The target is a cytosolic protein from Bacillus, or possibly one domain of it: MTLGQKFKRFMSNHTETSDEHPVSELKSHYYKSTNAQVFQALEAMLSGHASYQVTSVSAERGEISANISMPKKAFLVATVISIRPFETAVDFNVTTETALPTDFGYSEKTVFSLYDELDKQLPRIDRS

The starting binder is a nanobody: EVQLVESGGGLVQAGGSLRLSCVASGIILEEHNIAWYRQPPGNERDWVATIYRTRIWYADSVKGRFTVSRDNAKNTLYLQMNSLEPEDTATYYCWDGNGNIWGQGTLVTVSS

Predicted structure:
């Protein structure tokens, strides 16, 4: 990870996962599960969390969005991508509602927590 | 109702090229995970490639020879197959990963 990438990561109110993310924990997670299984687990996880309010569910597009009310207001989009019938990726995009150019790592920690919880429920596979 | 219809299969000599089409109805291809699979005679279906929006994944066996593209205006997925080998002989299927829907397939035969 370059020095410029480290600075941008710290000076951000937004965290988005991807296959090419320079931080290994923010690379997309893959599960040996069907699209429906992953989507159901995500929806249940987000709907069961007291600080989250699901705002949109689109199984057709593979997207779930939610507002996060505590400890800081943020907006979350989860995306479910079927590569093969039993190989499904999940990506998260979290944006903190702040006027500051940084959220002091809040959106990043939120993504870590979401992936940690999802990894406990679904059979994670390593894809590199 | 979702339907996927493949076409463009046929007989081609080794080293040749062929372009397959998958026309979709009932879904918008750009919004779905769509894939090409192939089933060689007497064998299981093998994954070929997947497209989702602007991201494309290829099986190692076809990288550099096959190219996936999508025409959103025609709601059509393409598979451009170059440098074809007899081992590419198979029935090729289009798959909608979101709905788990398969097309009926189009046969490609590569002769030596």
């Amino acid at each position: 990870m370059t020095l410029g990438q480290k600075f941008k990561r710290f000076m951000s109110n937004h965290t988005e996962t991807s296959d090419e993310h320079p931080v290994s924990e923010l690379k997309s997670h893959y599960y040996k599960s069907t699209n429906a299984q992953v989507f159901q687990a995500l929806e249940a996880m987000l709907s069961g969390h007291a600080s989250y309010q699901v705002t949109s569910v689109s199984a057709e597009r593979g997207e779930i969005s939610a507002n996060i009310s505590m400890p800081k207001k943020a907006f979350l989009v989860a995306t479910v991508i079927s590569i093969r019938p039993f190989e499904t990726a999940v990506d998260f995009n979290v944006t903190t509602e702040t006027a500051l150019p940084t959220d002091f790592g809040y959106s990043e920690k939120t993504v870590f927590s979401l992936y940690d919880e999802l990894d406990k429920q679904l059979p994670r596979i390593d894809r590199s | 109702e979702v339907q996927l219809v493949e076409s463009g299969g046929g007989l081609v000599q080794a080293g040749g090229s062929l372009r397959l089409s998958c026309v979709a109805s009932g879904i918008i291809l750009e919004e779905h995970n769509i894939a090409w699979y192939r089933q060689p005679p007497g064998n299981e279906r093998d994954w070929v490639a997947t497209i989702y929006r602007t991201r494309i994944w290829y099986a190692d066996s076809v990288k550099g020879r096959f190219t996936v593209s999508r025409d959103n205006a025609k709601n059509t997925l393409y598979l451009q197959m170059n440098s074809l080998e007899p081992e590419d002989t198979a029935t090729y299927y289009c798959w909608d990963g979101n709905g788990n829907i398969w097309g009926q397939g189009t046969l490609v035969t590569v002769s030596s």

The site spans target strand residues Y30, E63, T79, I81 to R84 and D91, along with N35 in a helix and loop residues including D19, S28, E60 and R61. Numbering runs sequentially along each chain, without an antibody scheme. All structures and binding effects here are computed, so read them as predictions rather than measurements. Each mutant is made from, and compared with, the best design so far, called the baseline.

The starting binder has no reliable pose on the target. Does W57->F, in CDR2, weaken or strengthen binding?

It weakens predicted binding and is dropped. Neither version docks convincingly, so contacts cannot say why.

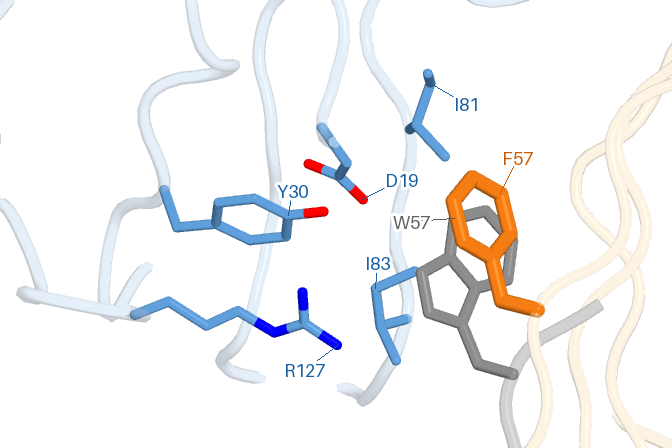
W57->F, with the old side chain gray, the new one orange, and target residues including Y30, I81 and I83 blue. Only one of the repeated predictions is pictured each time, with dashes for its possible hydrogen bonds; some don't hold up in repeat predictions, and the text doesn't count them.

Do E31->D/R55->V, in CDR1 and CDR2 of this still unplaced binder, affect how it binds?

They seem to: modelled binding weakens. There is still no dependable pose, neither change can be singled out, and both are discarded.

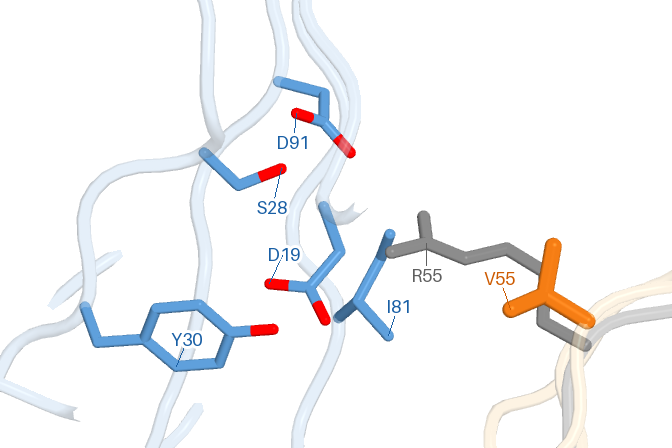
R55->V beside target D19, S28, Y30 and D91.

What verdict would you give N33->F, which puts a ring at a CDR1 position with no established contacts?

Unfavourable; predicted binding goes down. The pose stays too uncertain to offer a reason, and N33 remains.

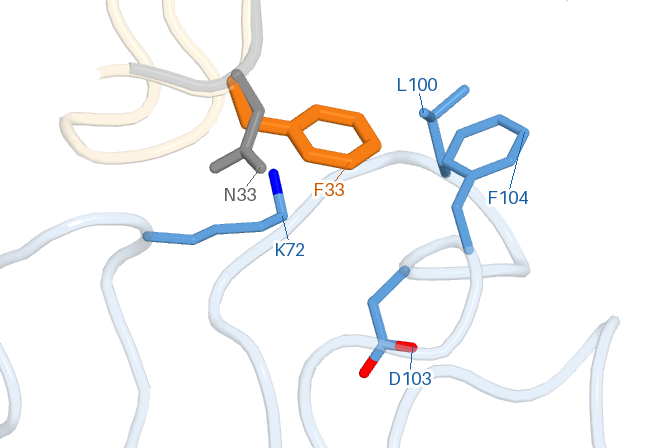
N33->F near target K72, L100, D103 and F104, with the old binder laid onto the new pose.

Is complex formation favoured or disfavoured by G97->P, at a CDR3 glycine with no known partner?

Strongly favoured, in the prediction, and this becomes the baseline. The binder now takes a well-defined pose, with P97 against target S82. Glycine is flexible and proline restricts the backbone, so the change may hold CDR3 in a shape that fits the site.

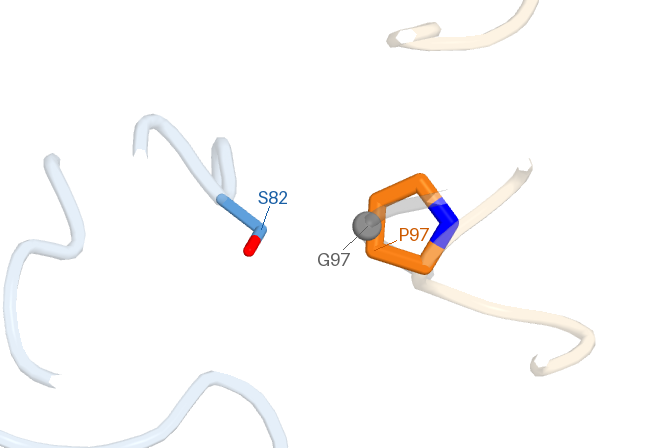
G97->P next to target S82.

Binder W57 now hydrogen-bonds to target Y30 and rests on I81 and I83. Does W57->N make the association less stable?

Yes, the modelled association becomes far less stable, so W57 stays. The defined pose is lost, probably because a small polar amide cannot cover the isoleucines as the broad indole does.

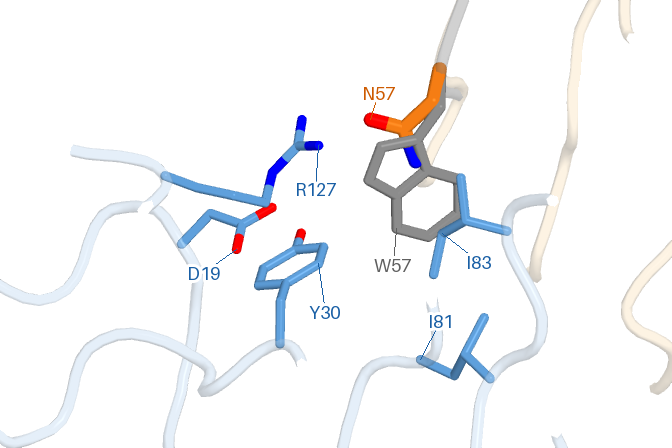
W57->N laid onto the earlier design's pose, near target Y30, I81 and I83.

Binder N33 touches target I81 and S82 and bonds to the S82 backbone, while Y52 in CDR2 lies against target T79 and I81. Does N33->S/Y52->F weaken or strengthen binding?

Neither; predicted binding is about steady, and the baseline stands. S33 keeps the backbone bond and F52 the ring contacts. Binder N98 gains a hydrogen bond as H32 loses one, so small gains and losses may cancel.

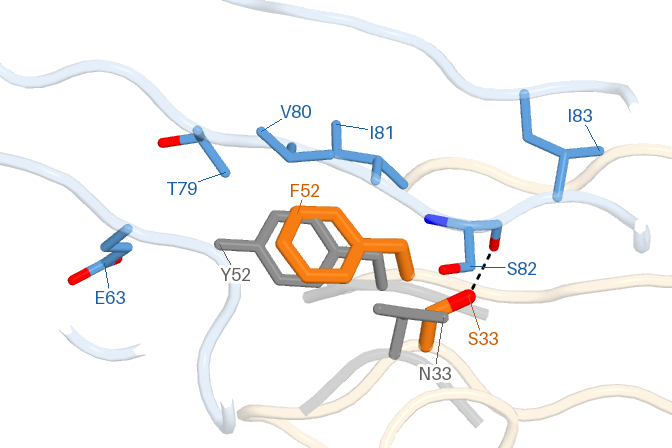
N33->S/Y52->F along target T79, I81 and S82.

In CDR1, H32 contacts target E60, and in CDR2, T50 contacts target I83, each hydrogen-bonding to its partner's backbone. Does H32->Q/T50->P affect binding?

It seems to: computed binding weakens greatly, and neither change is kept. Q32 retains its bond, but P50 does not, and binder W47 loses its hold on I83 too. Proline, which has no hydroxyl and can distort a strand, is a plausible cause, though the pair does not isolate it.

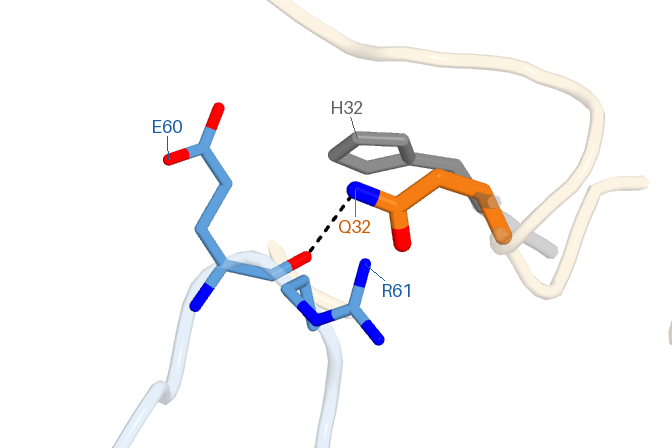
H32->Q beside target E60 and R61.

What is the verdict on W57->Y, which replaces the indole touching target Y30, I81 and I83 with a phenol?

Unfavourable; predicted binding falls sharply, and tryptophan is retained. Y57 hydrogen-bonds to target D19 and Y30 and still meets I83, but no longer reaches I81. Added polar contact apparently cannot replace that nonpolar coverage, which fits the losses with phenylalanine and asparagine.

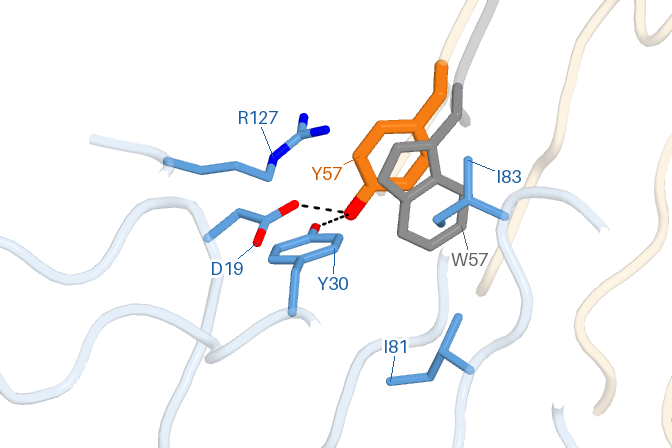
W57->Y among target D19, Y30, I81 and I83.

The ring of binder Y52 sits on target T79 and I81. Is complex formation favoured or disfavoured by Y52->N?

Heavily disfavoured in the model, so the change is dropped. The binder no longer settles into a clear pose, suggesting that it needs a ring over this part of the strand.

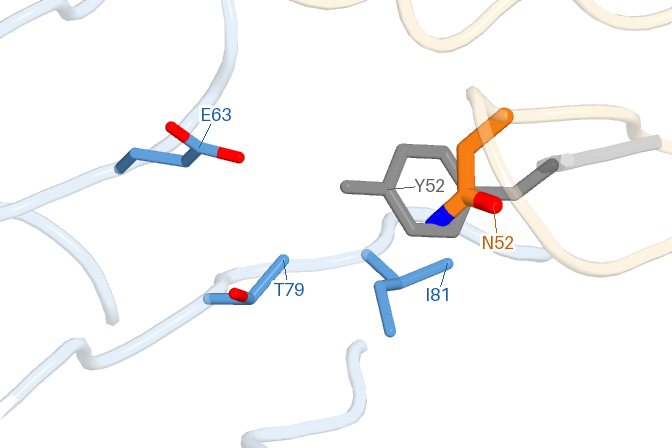
Y52->N near target E63, T79 and I81.

Does T50->Y, at the threonine bonded to the backbone of target I83, make the association less stable?

Yes, it is predicted to be much less stable, and T50 stays. No reliable pose survives. Tyrosine is probably too long for a place where a short side chain meets the target's main chain.

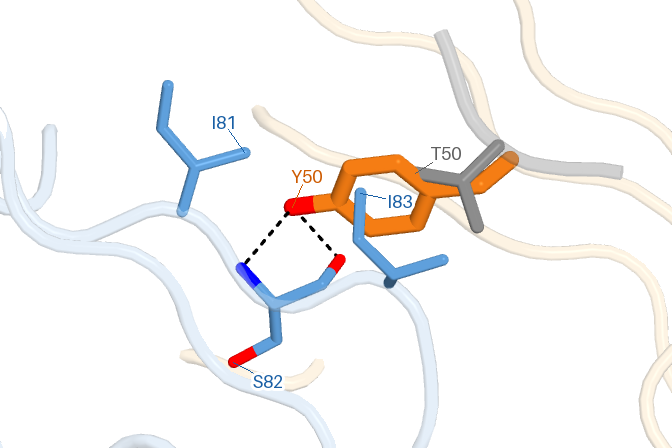
T50->Y facing target I81, S82 and I83.

Binder R55 forms salt bridges with target D19 and D91 and hydrogen bonds with S28 and Y30. In CDR3, N98 bonds to target N35 and the E60 backbone. Does R55->K/N98->S weaken or strengthen binding?

It weakens computed binding and is set aside. K55 keeps only the D91 bridge, S98 merely grazes the target, and binder R53 comes near the like-charged target R61. Lysine lacks arginine's spread of hydrogen-bond donors, but either change could account for the loss.

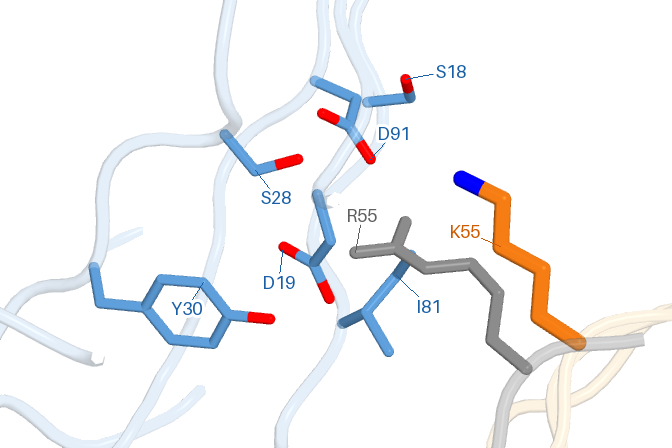
R55->K among target D19, S28, Y30 and D91.

I28 in CDR1 has no lasting target contact, and P97 leans on target S82. Can you tell me whether I28->D/P97->R affects binding?

It seems to: predicted binding improves, and both changes enter the baseline. R97 still touches S82 and reaches target N35 with a hydrogen bond, although binder H32 and N98 lose bonds and N33 leaves target I81. Arginine's reach may help, but D28, while making no steady contact, could contribute indirectly.

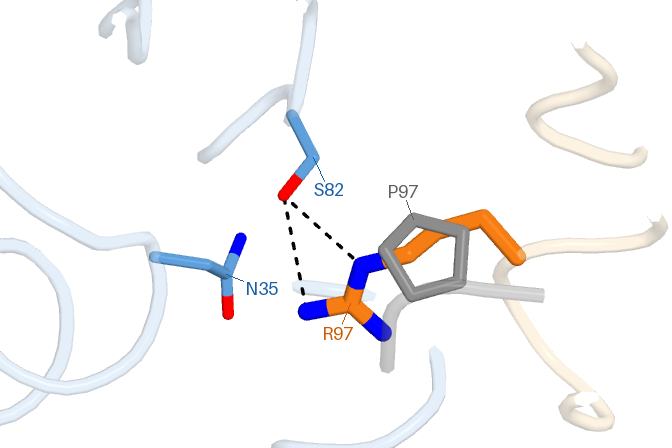
P97->R beside target N35 and S82.

Binder N98 now only brushes target E60 and R61. What verdict would you give N98->F?

Favourable; modelled binding goes up, and F98 is carried forward. The ring lies against both residues. Charged side chains have nonpolar stems, which probably give a flat aromatic face something to cover.

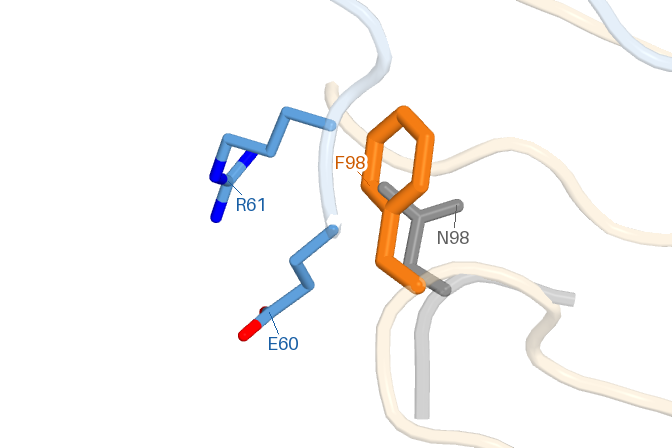
N98->F next to target E60 and R61.

In this baseline, Y52 rests on target I81. Is complex formation favoured or disfavoured by Y52->F alone?

Disfavoured, by prediction, so tyrosine stays. F52 touches target T79 as well as I81, and binder R53 gains a salt bridge to target E63, so the contacts do not explain the loss. The same change is neutral alongside N33->S in an earlier baseline, so the hydroxyl's value may depend on context.

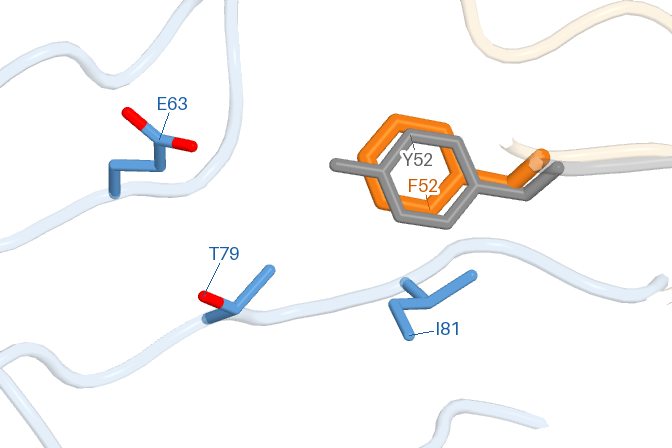
Y52->F near target E63, T79 and I81.

Does F98->Q, replacing the ring that lies on target E60 and R61, make the association less stable?

Yes, its computed stability drops, and the baseline holds. Q98 keeps contact with E60 but not R61, presumably because a flexible amide covers less of this loop.

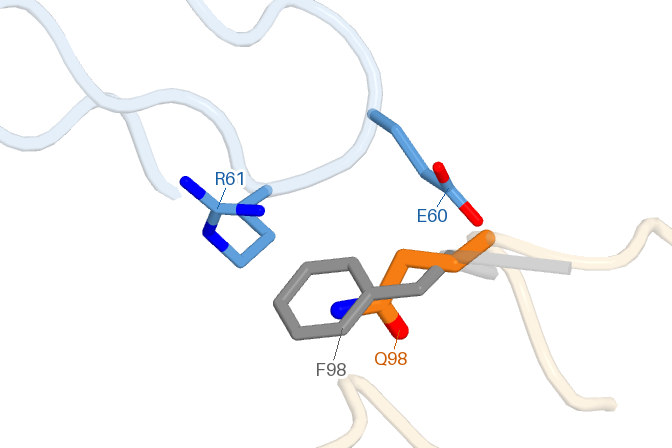
F98->Q beside target E60 and R61.

Does F98->L, which offers the same target pair an aliphatic side chain, weaken or strengthen binding?

It weakens predicted binding greatly and is discarded. Leucine also touches only E60. Being nonpolar appears insufficient without the ring's shape, though the contacts do not show why leucine costs more than glutamine.

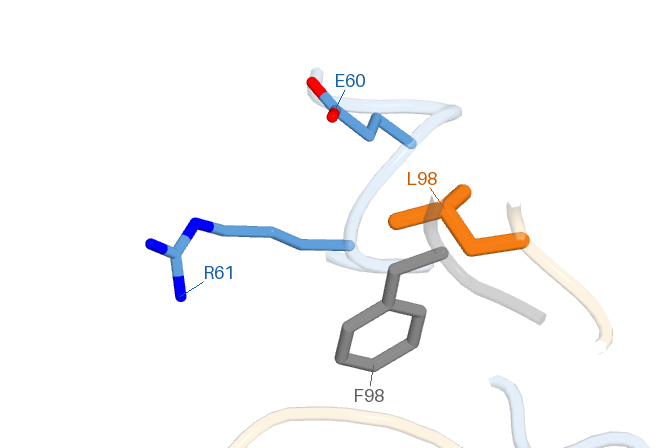
F98->L beside target E60 and R61.

Binder H32 now makes only glancing contact with target R61. Does H32->L affect binding?

It seems to: modelled binding is far weaker, and histidine is kept. L32 has no steady target contact, while binder N33, Y52 and R53 gain some, leaving the drop unexplained. Histidine might help shape CDR1.

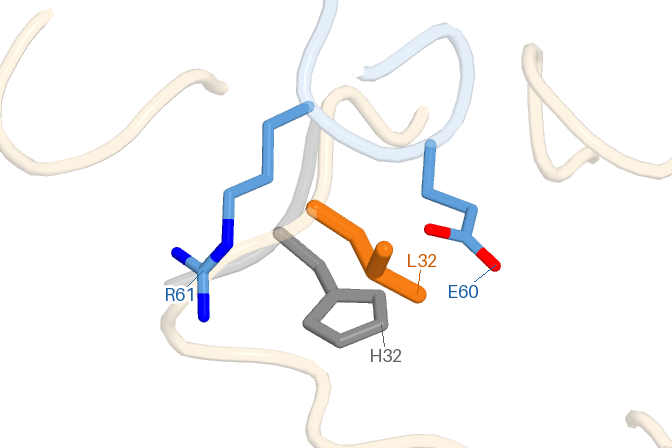
H32->L near target E60 and R61.

Binder R55 engages target D19, D91, S28 and Y30, and R97 lies against target N35 and S82. What is the verdict on R55->N/R97->G?

Unfavourable; predicted binding goes down steeply, and both arginines stay. N55 loses the whole polar network, G97 hardly reaches its neighbours, and the pose shifts. The missing salt bridges and a looser CDR3 may both contribute.

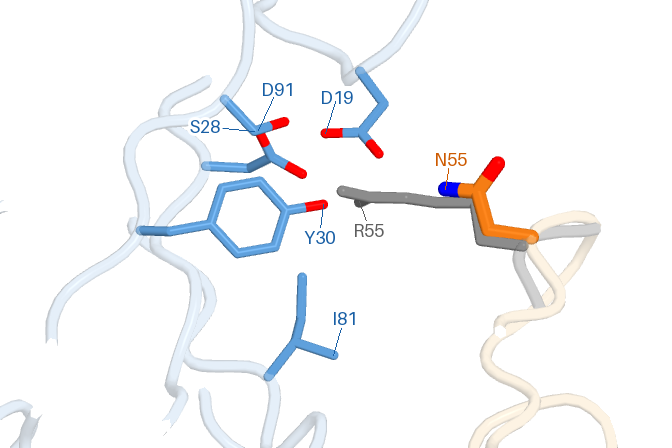
R55->N among target D19, S28, Y30 and D91.

Which design comes out best?

The one carrying I28->D/G97->R/N98->F, which has a confidently modelled interface and is predicted to bind far better than the start: EVQLVESGGGLVQAGGSLRLSCVASGIDLEEHNIAWYRQPPGNERDWVATIYRTRIWYADSVKGRFTVSRDNAKNTLYLQMNSLEPEDTATYYCWDRFGNIWGQGTLVTVSS

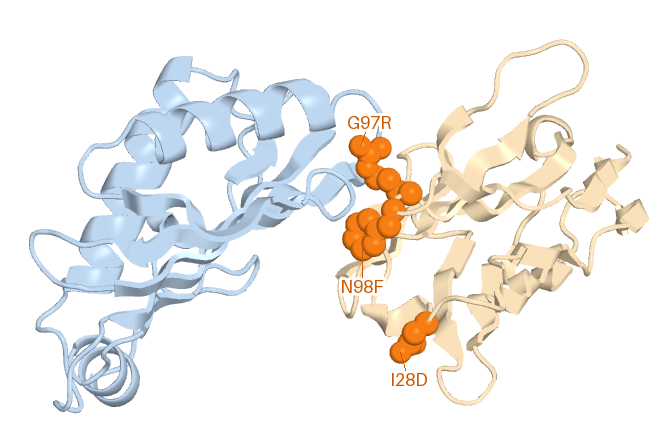
The whole final complex, with the target pale blue, the binder pale orange, and side chains that differ from the start as orange spheres.

What does this target want from a binder?

The predictions favour covering the target strand from I81 to R84 while hydrogen-bonding to its backbone. Binder N33, framework W47 and the short T50 supply those bonds, and the rings of Y52 and W57 cover the isoleucines. Arginine at binder position 55 suits the acidic patch of target D19 and D91. In CDR3, the models favour phenylalanine at 98 against target E60 and R61, and at 97 either proline or, better when paired with D28, arginine.

They argue against replacing W57, even with another aromatic, removing the ring at 52 or 98, or adding bulk at 50. Glycine at 97 and leucine at 32 also fare poorly, the latter showing that a residue with little target contact can still matter. Proline at 50 and replacements for R55 look risky too, though that evidence comes only from paired changes.